# Designing an antibody Fv against HPr

The target is the phosphocarrier protein HPr from Fusibacter: MEKNLILTAEAGFHARPASIFAKKAMEYSGDVTITFEGKEINGKSVMSILTLGAVCDSAITIKVVGEEEALMMDQLVEIVETMK

The starting Fv, with heavy (HC) and light (LC) chains each numbered sequentially: VH: DVQLQESGPSLVKPSQTLSLTCSVTGDSIGNKAWSWIRKFPGNRLEYMGFVLGIGLTFYNPSLKSRISITRDTSKNQYYLDLNSVTTEDTATYYCANLLPSYWGQGTLVTVSA VL: DIVLTQSPATLSVTPGNSVSLSCRASQSVLSDLHWYQQKSHESPRLLIKYADELVSGIPSRFSGSGSGTDFTLSINSVETEDFGMYFCQQSFEDLLTFGGGTKLEIK

All structures and outcomes here are computed predictions, with nothing measured in a lab.

## 1. LC Asp94 to Tyr

LC Asp94 lies against target Ser45 and Val46, hydrogen bonding to Ser45 and the backbone of Val46 and Met47. Does Tyr here tighten or loosen the modelled complex?

Result: It loosens it greatly, leaving no reliable pose. Target Val46 and Met47 begin a helix, where exposed backbone NH groups probably suit a small carboxylate far better than a bulky ring.

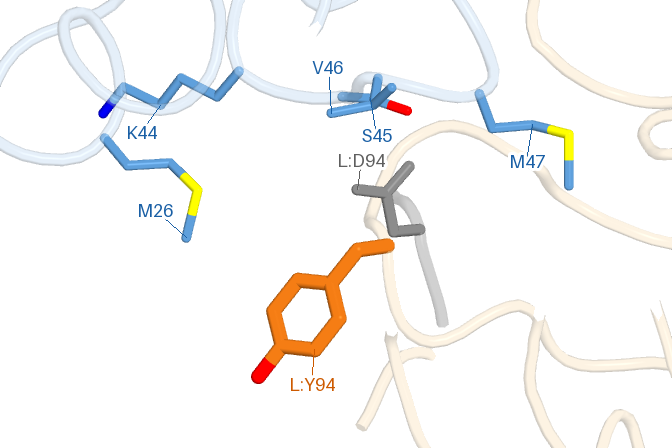
LC Asp94 to Tyr near target Ser45, Val46 and Met47, with the old side chain gray, the new one orange and target residues blue. In every panel, a dashed line is a polar contact in that particular model; some don't hold up in repeat predictions, and the text doesn't count them.

## 2. LC Glu93 to Gln and LC Asp94 to Met

LC Glu93 grazes target Asn42 and Ser45, while LC Asp94 bonds to the start of the helix. Would changing them to Gln and Met mature affinity?

Result: No, predicted affinity erodes badly, and the binder's placement is uncertain. Losing the Asp bonds is a likely cause, though this variant cannot separate the two changes.

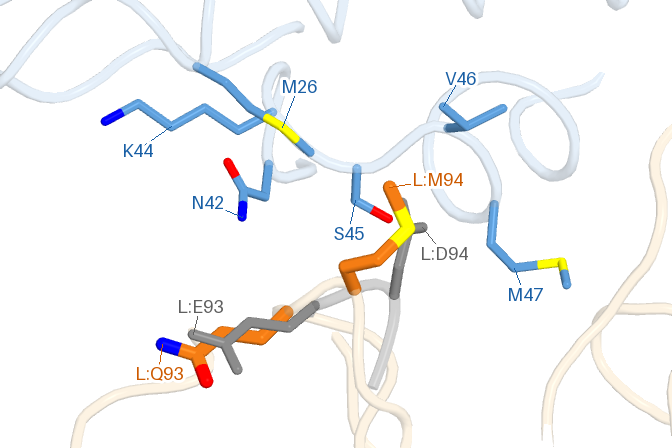
LC Glu93 to Gln and LC Asp94 to Met, overlaid on the earlier pose, near target Asn42 and Ser45.

## 3. LC Asp32 to Ser

LC Asp32 rests against target Ile41. Can we order the Ser variant without worrying about losing binding?

Result: Yes, binding is predicted to improve, and this becomes the working design. Ser only brushes target Glu40 and Ile41, but LC Ser31 gains a hydrogen bond to the Glu40 backbone, and HC Leu98 meets target Leu50. LC Asp94 loses its packing against target Val46. Removing a negative charge near Glu40 may relieve repulsion.

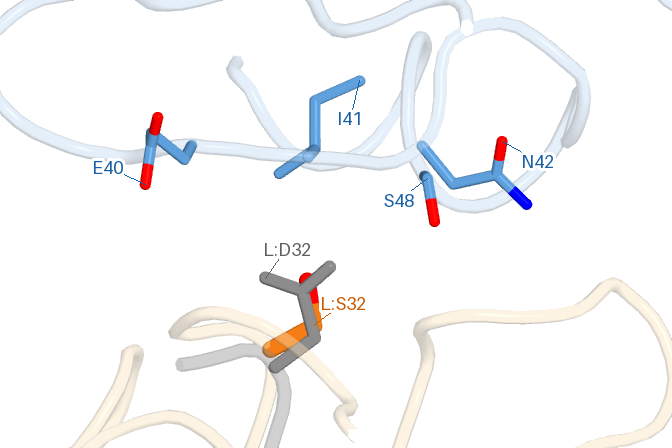
LC Asp32 to Ser beside target Glu40 and Ile41.

## 4. HC Asn31 to Asp

HC Asn31 contacts target His14 and shares a backbone-to-backbone hydrogen bond with target Ala15. What happens to binding if we go with Asp?

Result: Predicted binding is roughly unchanged, so Asn stays. Asp touches both target residues and hydrogen bonds to His14 and the Ala15 backbone, perhaps only repaying the cost of taking a charge out of water.

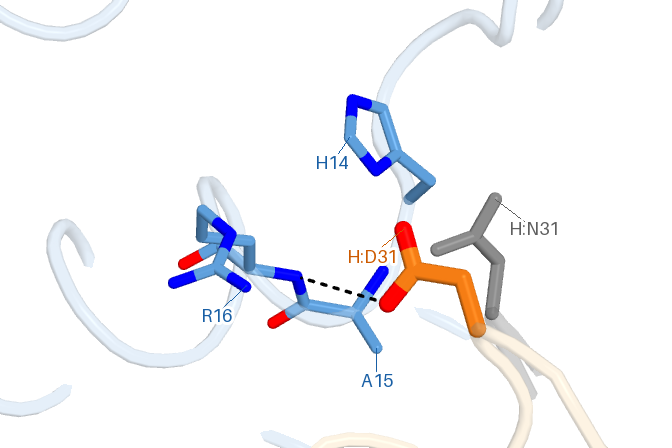
HC Asn31 to Asp beside target His14, Ala15 and Arg16.

## 5. LC Ser32 to Phe

LC Ser32 makes only glancing contact with target Glu40 and Ile41. In the model, does Phe tighten or loosen the complex?

Result: The modelled complex loosens sharply, with no trustworthy arrangement to inspect. A large ring may not fit beside this target strand.

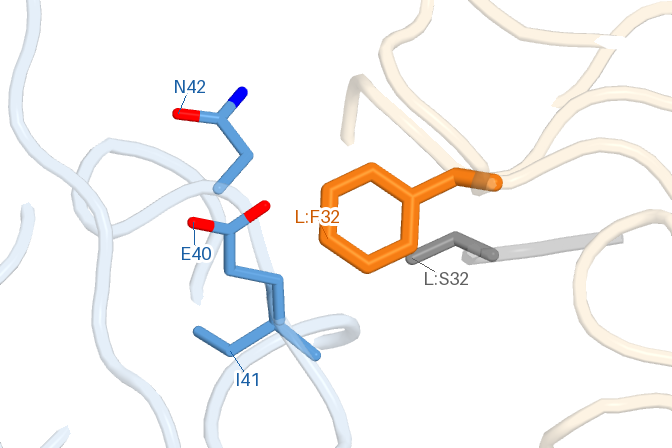
LC Ser32 to Phe beside target Glu40, Ile41 and Asn42.

## 6. HC Phe50 to Trp

HC Phe50 leans on target Met47. Would Trp count as an affinity-maturing change?

Result: No, computed affinity stays flat, and Phe remains. Trp reaches target Val46 as well as Met47. New hydrogen bonds join LC Tyr50 to the target Leu52 backbone and the LC Asp94 backbone to target Ser45. Despite these additions, either ring seems to serve equally well.

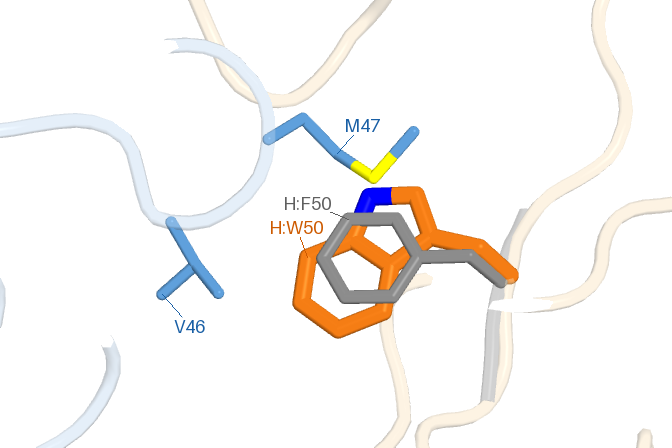
HC Phe50 to Trp beside target Val46 and Met47.

## 7. HC Leu56 to Ala

HC Leu56 just reaches target Ser19. Can we order Ala here without losing binding?

Result: Yes, binding is expected to hold steady, though the change is not kept. Ala has no lasting target contact, and LC Ser31 loses its bond to the target Glu40 backbone. The Leu probably contributes little.

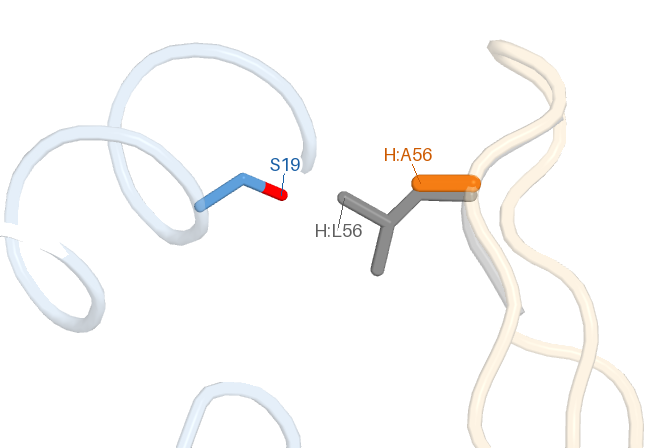
HC Leu56 to Ala near target Ser19.

## 8. LC Phe92 to Leu and LC Asp94 to Leu

LC Phe92 lies against target Asn42, and its backbone bonds to target Asn42 and Ser48. LC Asp94 bonds to target Ser45, Val46 and Met47. What happens if both become Leu?

Result: Predicted binding gets much weaker, and no dependable pose emerges. Either change could be responsible, although the earlier variants cast suspicion on losing the Asp.

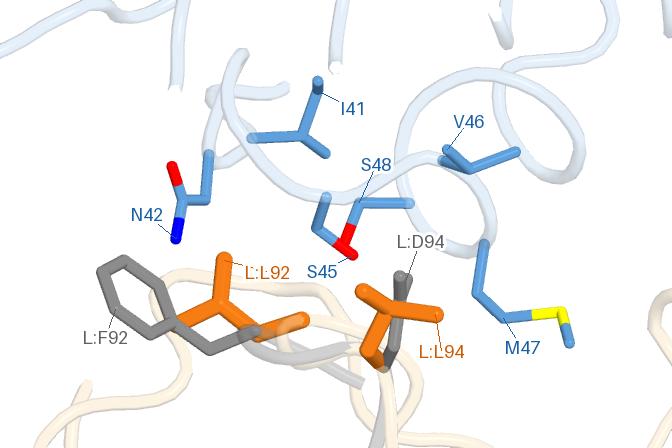
LC Phe92 to Leu and LC Asp94 to Leu near target Asn42, Ser45 and Ser48.

## 9. LC Phe92 to Leu

Now take LC Phe92 alone, with its contacts to target Asn42 and Ser48. Does Leu tighten or loosen the modelled complex?

Result: It loosens it. Both backbone bonds and the packing against Asn42 survive, so the contacts do not explain the loss. A flat ring may simply cover the Asn amide better.

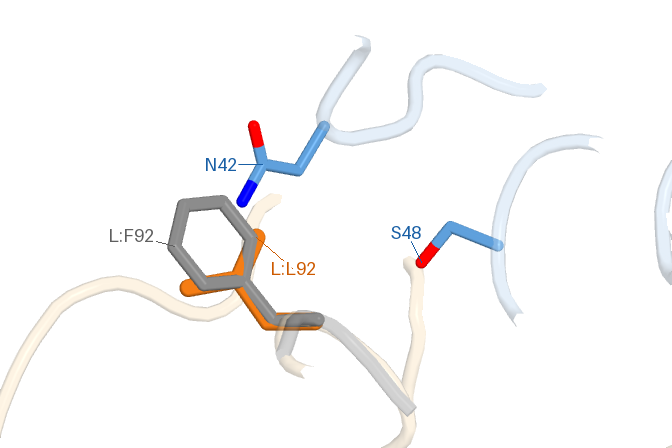
LC Phe92 to Leu beside target Asn42 and Ser48.

## 10. LC Asp94 to His

LC Asp94 hydrogen bonds to target Ser45 and the backbone of Val46 and Met47. Would His mature affinity?

Result: No, predicted affinity erodes. His still touches Ser45 and bonds to Val46, but drops the bonds to Ser45 and Met47. LC Ser31 gains a backbone pairing with target Glu40, and LC Tyr50 adds contacts with target Ile41 and Leu52. These apparently cannot compensate for an incomplete imitation of Asp.

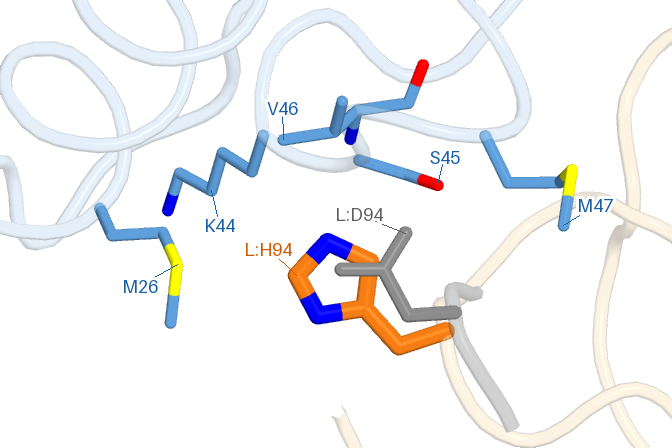
LC Asp94 to His near target Ser45, Val46 and Met47.

## 11. LC Asp94 to Leu

LC Asp94 caps the target helix that follows Ser45. Can we order the similarly shaped Leu without worrying about binding?

Result: No, predicted binding drops steeply. Leu touches Ser45 but makes none of the hydrogen bonds. HC Leu52 also loses its packing against target Val46, as does HC Ile54 against target Arg16. Shape alone seems unable to replace the carboxylate.

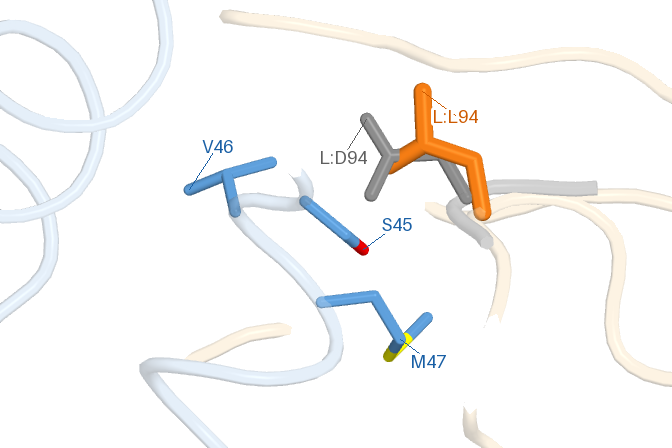
LC Asp94 to Leu beside target Ser45, Val46 and Met47.

## 12. LC Ser91 to Asn

LC Ser91 hydrogen bonds through its backbone to target Ser48. What happens to binding with Asn?

Result: Predicted binding improves, and Asn joins the working design. The backbone bond persists, and the longer side chain bonds to target Thr51, which loses its hydrogen bond with LC Tyr50. LC Ser31 pairs backbones with target Glu40, while HC Ala33 eases away from target Met47. The reach to Thr51 plausibly helps seat the light chain.

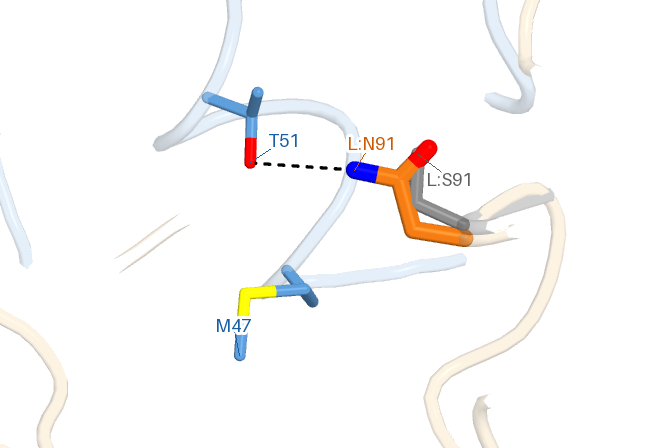
LC Ser91 to Asn beside target Met47 and Thr51.

## 13. HC Leu52 to Gln

HC Leu52 nestles against target Val46. Does Gln tighten or loosen the computed complex?

Result: It loosens it. Gln hydrogen bonds to target Ser19 but gives up Val46. Also lost are the packing of HC Ile54 against target Ala15, that of LC Tyr50 against target Thr51, and the backbone pairing of LC Ser31. A polar bond seems a poor trade for this hydrophobic contact.

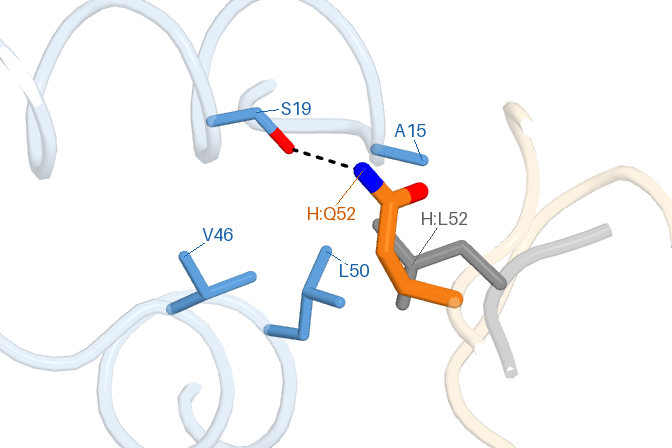
HC Leu52 to Gln near target Ala15, Ser19 and Val46.

## 14. LC Glu53 to Gln

LC Glu53 forms a salt bridge with target Lys39. Would Gln be an affinity-maturing change?

Result: No, modelled affinity falls. Gln only skims target Glu37 and Lys39. HC Leu98 and LC Tyr50 gain contacts with target Thr51, while HC Ile54 loses its hold on target Ala15. Since Gln is nearly the size of Glu, the missing charge is the likely cause.

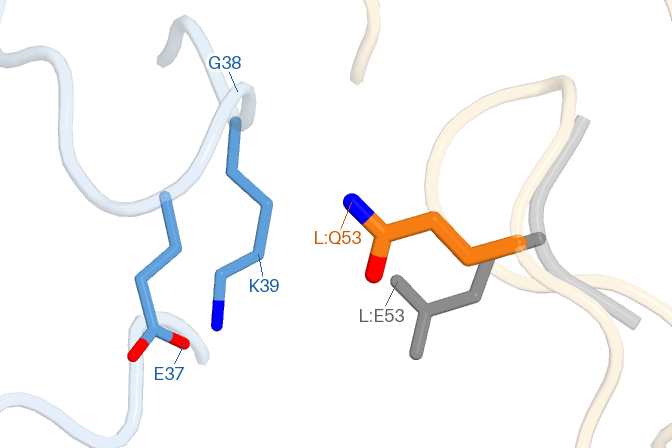
LC Glu53 to Gln near target Glu37 and Lys39.

## 15. HC Ala33 to Leu and LC Glu93 to Asn

HC Ala33 scarcely reaches target Met47 and Leu50, and LC Glu93 grazes target Asn42, Ser45 and Ser48. Can we order Leu and Asn together without losing binding?

Result: Yes, binding is predicted to improve, and both enter the working design. Leu settles against Met47 and Leu50, while Asn makes only light contacts. Target Met47 gains LC Asn91 as a partner and loses HC Phe50, and HC Leu98 meets target Thr51. Fuller hydrophobic packing or the removed charge could contribute, but neither change is tested alone.

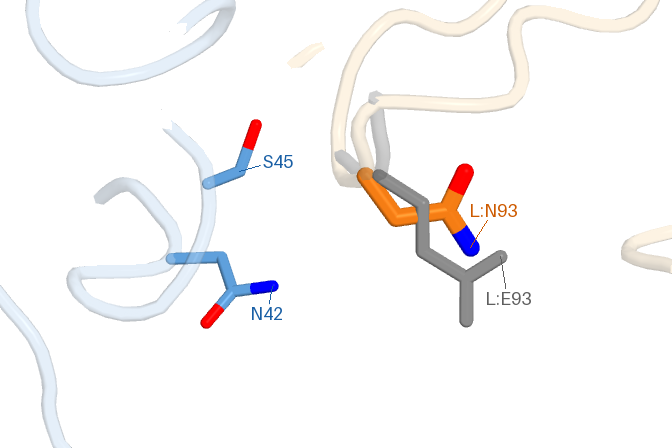
LC Glu93 to Asn near target Asn42 and Ser45.

## 16. HC Asn31 to Asp

In the present working design, HC Asn31 only brushes target Ala15. What happens if we go with Asp in this setting?

Result: Nothing really changes in predicted binding, and Asn stays. Asp sits more snugly against Ala15, but that contact appears to matter little.

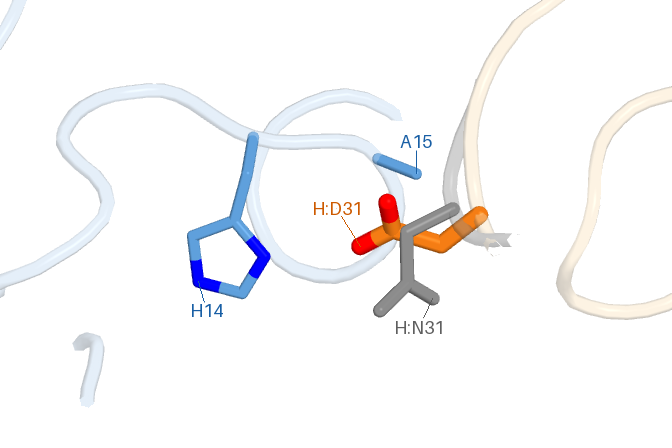
HC Asn31 to Asp beside target His14 and Ala15.

## What the predictions favor

The best design is variant 15, which carries LC Asp32 to Ser, LC Ser91 to Asn, LC Glu93 to Asn and HC Ala33 to Leu. Its interface is confidently modelled, and its predicted binding is far better than that of the starting Fv.

Its sequence is: VH: DVQLQESGPSLVKPSQTLSLTCSVTGDSIGNKLWSWIRKFPGNRLEYMGFVLGIGLTFYNPSLKSRISITRDTSKNQYYLDLNSVTTEDTATYYCANLLPSYWGQGTLVTVSA VL: DIVLTQSPATLSVTPGNSVSLSCRASQSVLSSLHWYQQKSHESPRLLIKYADELVSGIPSRFSGSGSGTDFTLSINSVETEDFGMYFCQQNFNDLLTFGGGTKLEIK

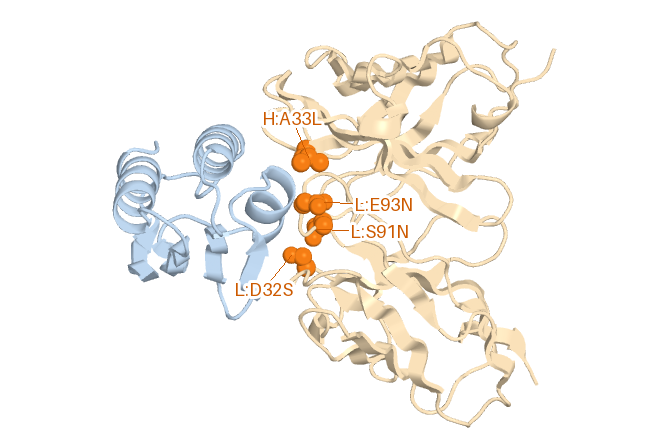
The whole final complex, with the target pale blue, the binder pale orange and side chains that differ from the start as orange spheres.

Above all, the predictions favor Asp at LC position 94, bonding to target Ser45 and the helix backbone just beyond it. Every variant that replaces it fares worse. Nearby, they favor LC Asn91 reaching target Thr51 and an aromatic LC Phe92 against target Asn42.

Along the target strand from Lys39 to Ile41, the preferred charge depends on the neighbor. Acidic LC Glu53 suits Lys39, whereas small, neutral LC Ser32 does best near Glu40, whose backbone bonds to LC Ser31.

The target's helical patch of Val46, Met47, Leu50 and Thr51 is met by hydrophobic side chains: HC Leu52, Leu98 and Leu99, together with HC Leu33, whose individual benefit remains an inference. The changes tried at HC positions 31, 50 and 56 make little difference.

The predictions argue against replacing LC Asp94, neutralizing LC Glu53, putting bulk or negative charge at LC position 32, or trading HC Leu52 for a polar residue. Extra contacts elsewhere do not by themselves ensure better predicted binding.